# Mutating a nanobody against a ribonucleoside-diphosphate reductase

The target, from an alphaproteobacterial ribonucleoside-diphosphate reductase: MPNRRASETFDLEVAGLTYTATISRFDDGRPGEVFITSNKTGSAADTAARDAAIVASIAMQYGAPVDVIRRALCRDSSGRANGPLGVVLDLVAEGGAS

The starting nanobody: QVQLQESGGGTVQPGGSLKLSCSAAPEIADSLSFMGWFRQAPGQEREFVAGISLGGGRTYYADSVKGRFTISRDNAMNAVYLQMNSVKAEDTAVYYCAASRIAVSGRPPEFIDYWGQGTQVTVSS

Predicted complex (target, then binder):
Amino acid sequence: MPNRRASETFDLEVAGLTYTATISRFDDGRPGEVFITSNKTGSAADTAARDAAIVASIAMQYGAPVDVIRRALCRDSSGRANGPLGVVLDLVAEGGAS
Amino acid sequence: QVQLQESGGGTVQPGGSLKLSCSAAPEIADSLSFMGWFRQAPGQEREFVAGISLGGGRTYYADSVKGRFTISRDNAMNAVYLQMNSVKAEDTAVYYCAASRIAVSGRPPEFIDYWGQGTQVTVSS
């Protein structure tokens, strides 16, 4: 899997909705910023995804570890991420070697 | 009741064709992002066969079926179909419809939220 040192972009679908997410890293490789938008611009899902990404970005920039953030997010009964931010952060945590 | 319902299994000769169908119950259909097929031969683990992302329409195939199987969908029926052509003896298995609330481009989902009951496909001369 190709590594991205400046940023990575993911296309994902969660609960029938489509999202584009971009994650950016600090010079040391830690995730520092995430952007998420829904393809339904201006929808409630789009707004929720943008706001969640902003809050997660601020948290990471103040030093919160990605693992702490992603484990605190909503999960379904199978333990999988319930929303797009959790999906993105889980992918980043799993793909740290890429 | 049944959240995913398969049909179309049966016996087919090597080199022949068979079409599997799977429909999602209305209660779950709007939450799905991925539908597809896995299969399990006796003594083997379930393996991915084919799938389609429901938002983007991207298709995914296991290497063993590329060029022979085609997945398609009918949005109005909340259904997916697996057209199996040029079937081989090693395609003999129980075929399970599978659906997930999450799809990530470039890969089949790691977790499946819903499984069908399975339909037997037997390739025999």

Residues are numbered sequentially along each chain, not by an antibody scheme. All structures and binding effects are computed, and none is measured.

The site has an acidic strand (D11, E13) leading into a loop (A15, G16), a second loop bearing D76 and R80, and a helix bearing V87, L91 and E94. The binder's CDR1 and CDR2 gather around target E13 and the first loop. CDR3 pairs with the strand's backbone and reaches the second loop and helix. The starting design is the first lead.

## Round 1: L54K and S105K

This variant is predicted to bind more tightly than the starting design and becomes the current lead. In CDR3, K105 keeps the backbone pairing and packing with target D11, and trades serine's hydrogen bond to that residue's backbone for a salt bridge. In CDR2, K54 only grazes the target, as leucine did. Binder A103 stops packing on target E13. Positive charge plausibly suits the acidic strand, although neither lysine is tested alone.

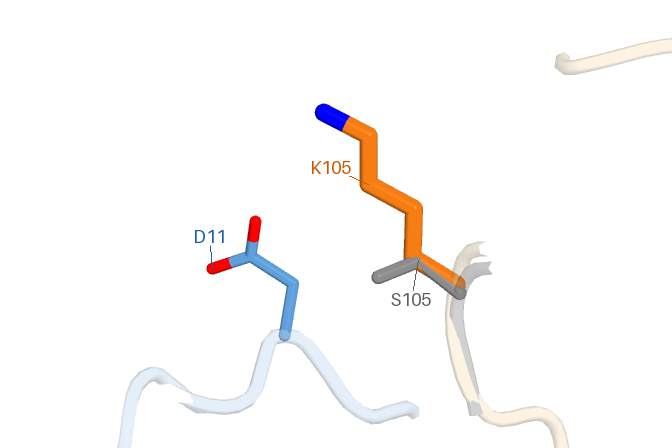
S105K beside target D11, with the old side chain gray, the new one orange and target residues blue. Each close-up shows one of several predicted models, with close polar atoms joined by dashes; the description keeps to bonds found in a majority of the models.

## Round 2: G56R and F111Y

These mutations appear to improve predicted binding, and both are kept. R56 in CDR2 retains glycine's backbone hydrogen bond to target E13 and adds packing on T18. Y111 in CDR3 still packs on target R80 but no longer on S78. The salt bridge to target D11 passes from binder K105 to R58. The added packing may help, but the credit cannot be divided.

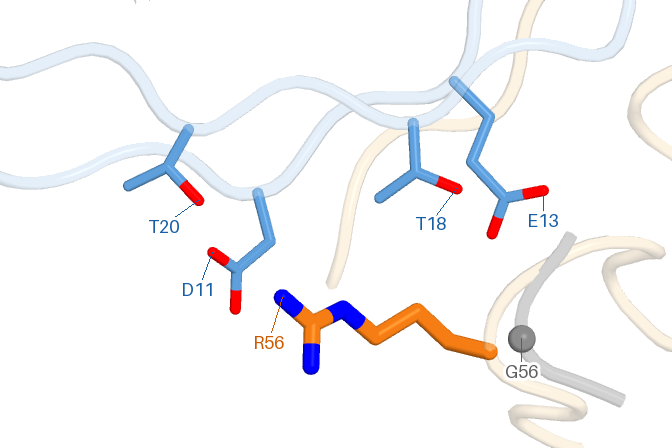
G56R with target D11, E13, T18 and T20.

## Round 3: S33P, G55R and R56T

The combination is likely a large setback for predicted binding, and the current lead stands. No reliable pose emerges. In the lead, binder S33 hydrogen-bonds to the backbone of target A15 and G16, while the backbones of G55 and R56 bond to target E13. Proline lacks serine's hydroxyl, and replacing glycine may strain CDR2, but either explanation is conjecture.

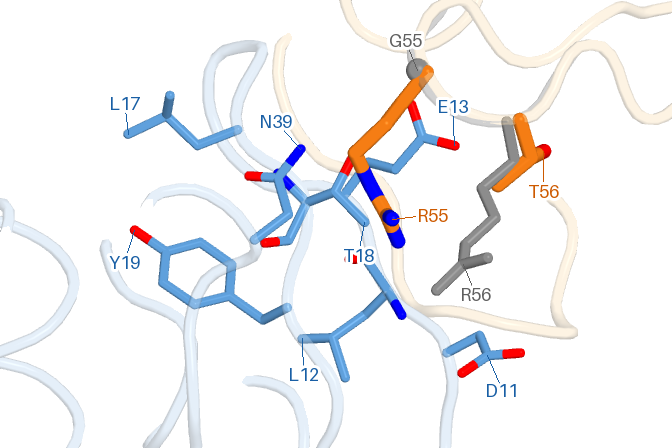
R56T and G55R laid onto the lead's pose, near target D11, E13 and T18.

## Round 4: S53D, E110F and D113E

The variant is predicted to bind far less tightly than the current lead and is discarded. Its placement is uncertain. Binder S53 had hydrogen-bonded to target E13, which an aspartate could repel. In CDR3, E110 had sat near target E94, and D113 had formed a salt bridge with target R80 close to D76. Removing the like-charge pairing at 110 does not rescue this set.

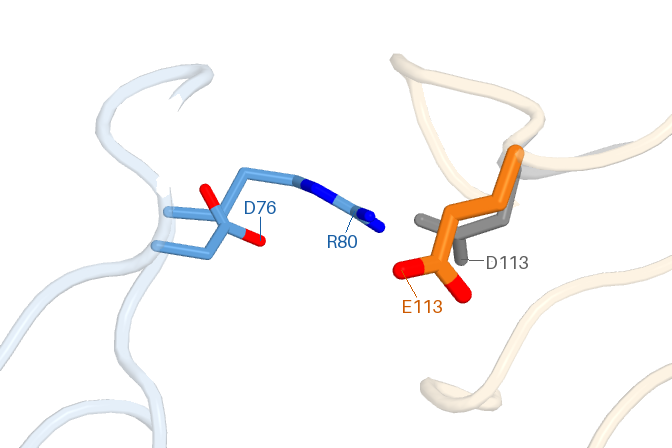
D113E laid onto the lead's pose, with target D76 and R80.

## Round 5: R56Y and I102K

This pair appears to impair predicted binding severely and is not kept. The model cannot place it with confidence. Tyrosine removes a positive charge near the acidic strand, where binder R56 packed on target T18. Lysine puts a charge where I102 of CDR3 rested on target V87, a probable mismatch with that nonpolar surface.

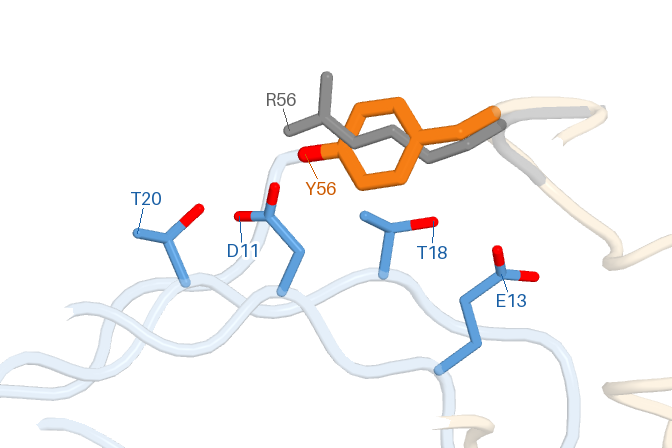
R56Y laid onto the lead's pose, with target D11, E13, T18 and T20.

## Round 6: E110Y and Y111W

These mutations are likely a setback for predicted binding, so the lead is unchanged. Binder Y110 exchanges an unfavorable approach to target E94 for packing on L91, and W111 packs on target R80 as tyrosine did. A like-charge approach between binder R101 and target R80 also disappears. These contacts look favorable and do not explain the result.

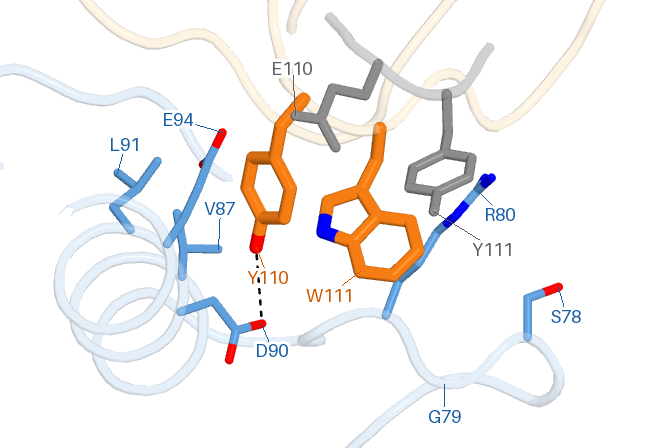
Y111W and E110Y near target R80, L91 and E94.

## Round 7: S33L, S100G and K105V

The variant is expected to bind far more weakly than the current lead and is dropped. It has no dependable pose. Leucine cannot reproduce the side-chain hydrogen bonding of binder S33 to the target's A15–G16 loop, and valine removes the charge beside target D11. Binder S100 only brushed target R80. Both variants that replace S33 fare badly, though each carries other mutations.

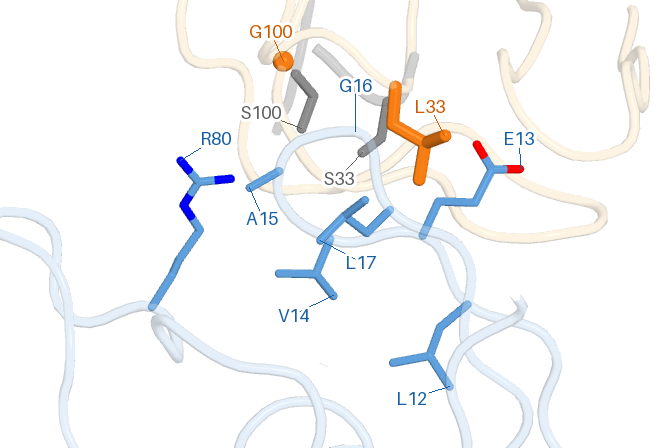
S33L and S100G laid onto the lead's pose, near target E13, A15, G16 and R80.

## Round 8: I102P and E110I

The pair appears to weaken predicted binding greatly, and neither mutation is retained. Again, no pose is trustworthy. Binder I102 had packed on target V87 and lies between two residues that pair with the target's backbone, so proline may distort this stretch. Isoleucine at 110 removes the acid near target E94, with an effect that cannot be separated.

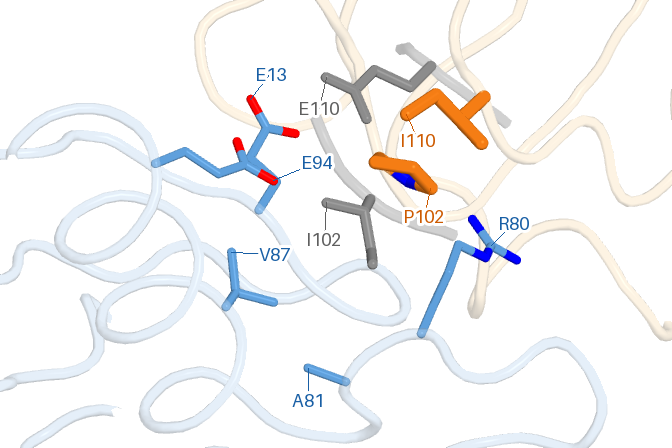
E110I and I102P laid onto the lead's pose, near target R80, V87 and E94.

## Round 9: A103H

A103H is likely an improvement in predicted binding and joins the current lead. This CDR3 position keeps its backbone pairing with target E13, and histidine adds a side-chain hydrogen bond that alanine cannot make. Binder R56 loses its backbone bond to E13. The gain belongs to this single mutation and probably reflects a polar partner for the glutamate.

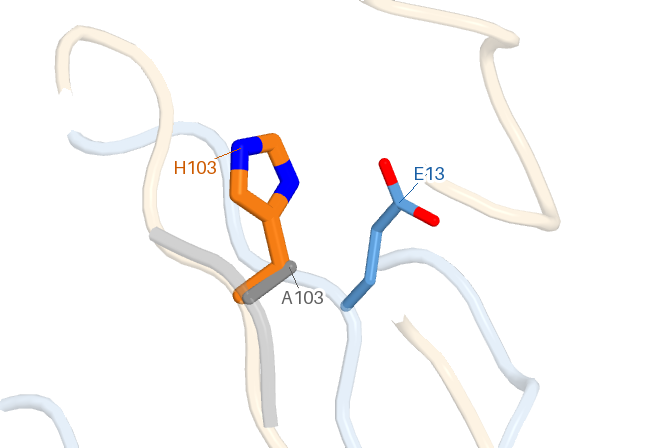
A103H with target E13.

## Round 10: S53R

The S53R variant is predicted to bind far less tightly than the current lead and is set aside. It gives up serine's hydrogen bond from CDR2 to target E13, and no convincing pose results. Arginine complements glutamate in charge, so its bulk may be the difficulty in this particular loop context.

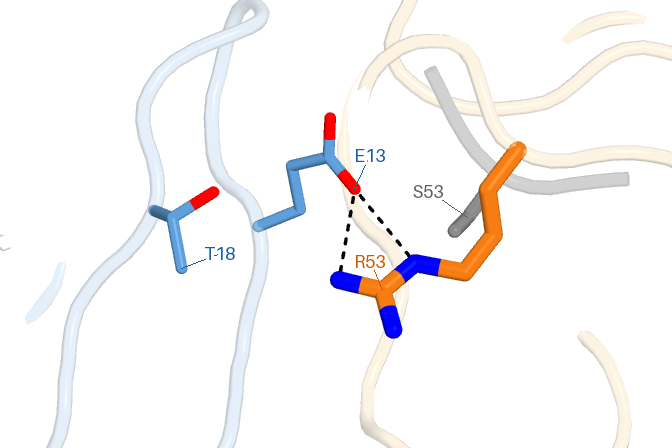
S53R with target E13 and T18.

## Round 11: D30S, S31D and R58T

These mutations appear to improve predicted binding, and all three are carried forward. CDR1 positions 30 and 31 only skim target A15 and G16, before and after. In CDR2, T58 loses arginine's salt bridge to target D11 and makes no stable contact. The contacts leave the gain unexplained, but that bridge is evidently dispensable.

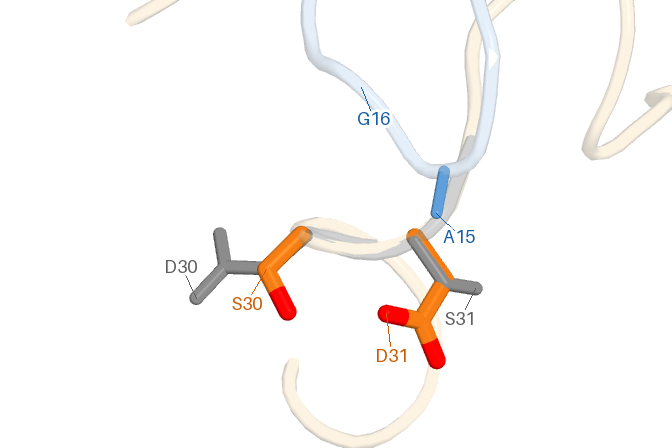
S31D and D30S near target A15 and G16.

## Round 12: S53R, G55V and P109G

This set is likely an improvement in predicted binding and becomes the current lead. Binder R53 replaces serine's hydrogen bond with salt bridges to target D11 and E13, and packs on E13. V55 trades a backbone bond to E13 for packing on target G16. Position 109 in CDR3 has no steady contact as proline or glycine.

Binder R101 gains packing on target A15, D76 and N82. Meanwhile, binder S33 and K54 lose hydrogen bonds to E13, and R56 stops packing on D11. Since S53R alone fared badly in round 10, its value seems to depend on these accompanying mutations or those of round 11.

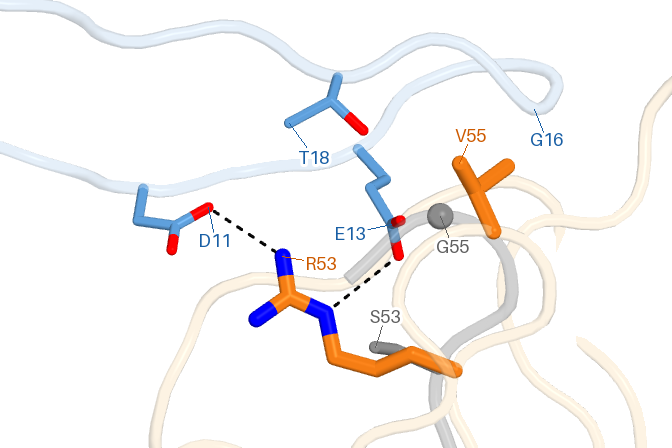
S53R and G55V with target D11, E13, G16 and T18.

## Round 13: S30W, V55Q and V104H

The variant is predicted to bind far less tightly than the current lead and is discarded. It adopts a different pose. Binder W30 packs on target A15, which serine hardly reached, and Q55 hydrogen-bonds to target T18 instead of packing on G16. In CDR3, H104 packs on target F10, whereas valine lay against L91. Losing that nonpolar contact with the helix may contribute to the shift.

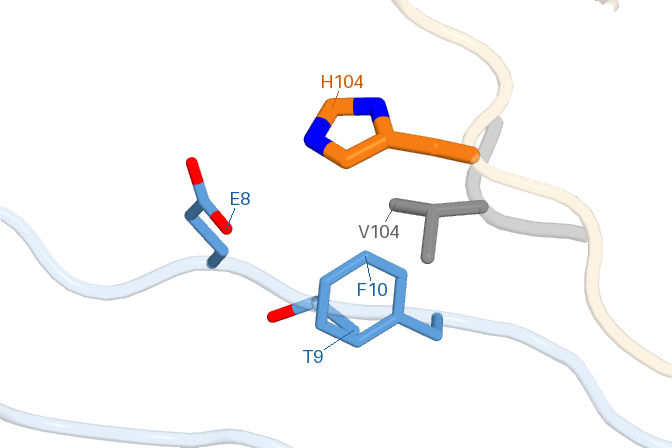
V104H with target E8, T9 and F10, with the old binder laid onto the new pose.

## Round 14: R56D and Y111F

The pair appears to impair predicted binding and is not adopted. By this point binder R56 forms a salt bridge with target D11, whereas D56 has no lasting contact. Binder R53 also loses its bridge to D11, although K105 gains one and V55 packs on target E13. F111 only grazes target R80 and L91, where tyrosine packed on R80. Charge reversal beside the acidic strand and looser packing are both plausible causes.

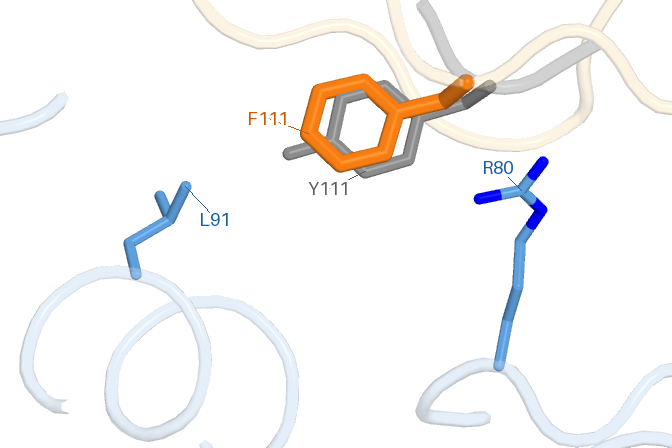
Y111F with target R80 and L91.

## Round 15: I102Y

I102Y is likely a large setback for predicted binding, and the lead stands. Binder I102 packs on target R80 and V87, while the tyrosine variant has no credible pose. Together with the lysine and proline variants, this isolated change suggests that the position needs a compact, branched, nonpolar side chain.

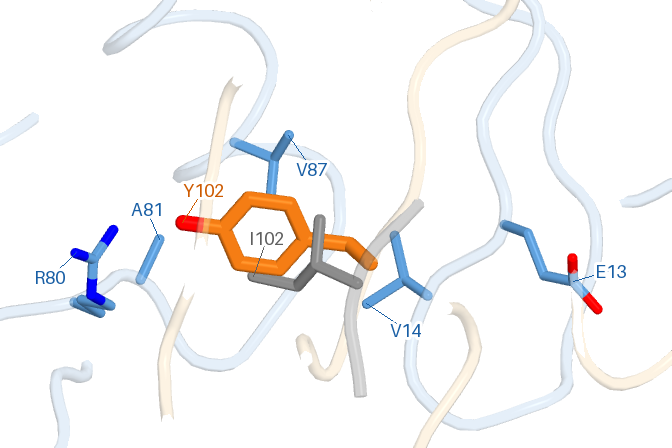
I102Y laid out with target E13, V14, R80, A81 and V87.

## Round 16: L32F and R101Q

The variant is expected to bind far more weakly than the current lead and is dropped. CDR1 position 32 scarcely meets target G16 either way. In CDR3, Q101 keeps only the backbone pairing with target A15. It loses arginine's salt bridge to D76, packing on A15, D76 and N82, and hydrogen bonds to the backbone of A81 and N82. New contacts from binder V55 to target E13 and from Y111 to R80 do not compensate. The lost arginine network is the probable cause.

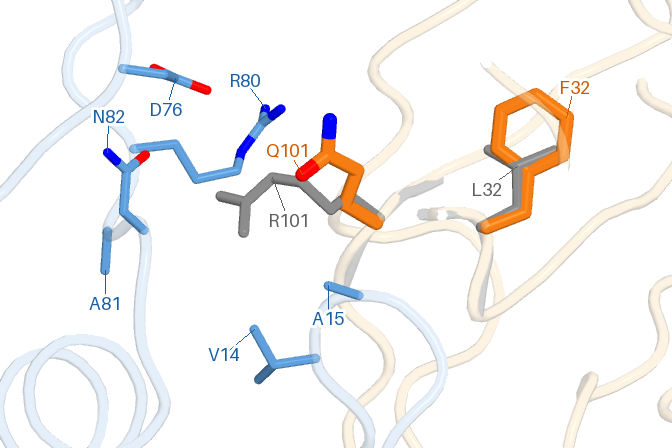
R101Q and L32F near target A15, D76, A81 and N82.

## The final design

The best design overall is the lead from round 12: QVQLQESGGGTVQPGGSLKLSCSAAPEIASDLSFMGWFRQAPGQEREFVAGIRKVRGTTYYADSVKGRFTISRDNAMNAVYLQMNSVKAEDTAVYYCAASRIHVKGRPGEYIDYWGQGTQVTVSS

It carries D30S, S31D, S53R, L54K, G55V, G56R, R58T, A103H, S105K, P109G and F111Y. It is predicted to bind far better than the starting design, with a confidently modelled interface.

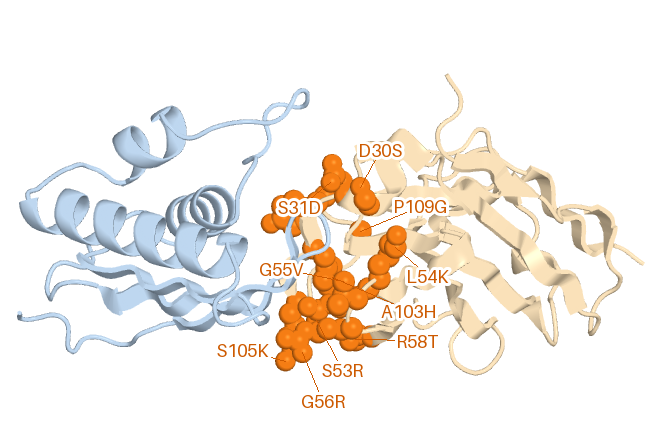
The final complex, with the target pale blue, the binder pale orange and side chains that differ from the start as orange spheres.

## What the target wants from a binder

The predictions favor a CDR3 whose backbone pairs with target A15, E13 and D11 through binder positions 101, 103 and 105. They favor arginine at 101, reaching target D76, and histidine over alanine at 103. Aliphatic I102 and V104 cover target V87 and L91, Y111 packs on target R80, and D113 and R107 form salt bridges with target R80 and E94, respectively.

The acidic strand suits positive side chains at binder positions 53, 56 and 105, although R53 is favored only alongside other changes. Binder S33 supplies a small hydrogen-bonding group for the target's A15–G16 loop.

The clearest things to avoid are an aromatic ring at 102 and S53R on its own. Evidence from combined mutations also argues against acids at 53 or 56, replacing S33, R101 or V104, and large nonpolar residues at 110.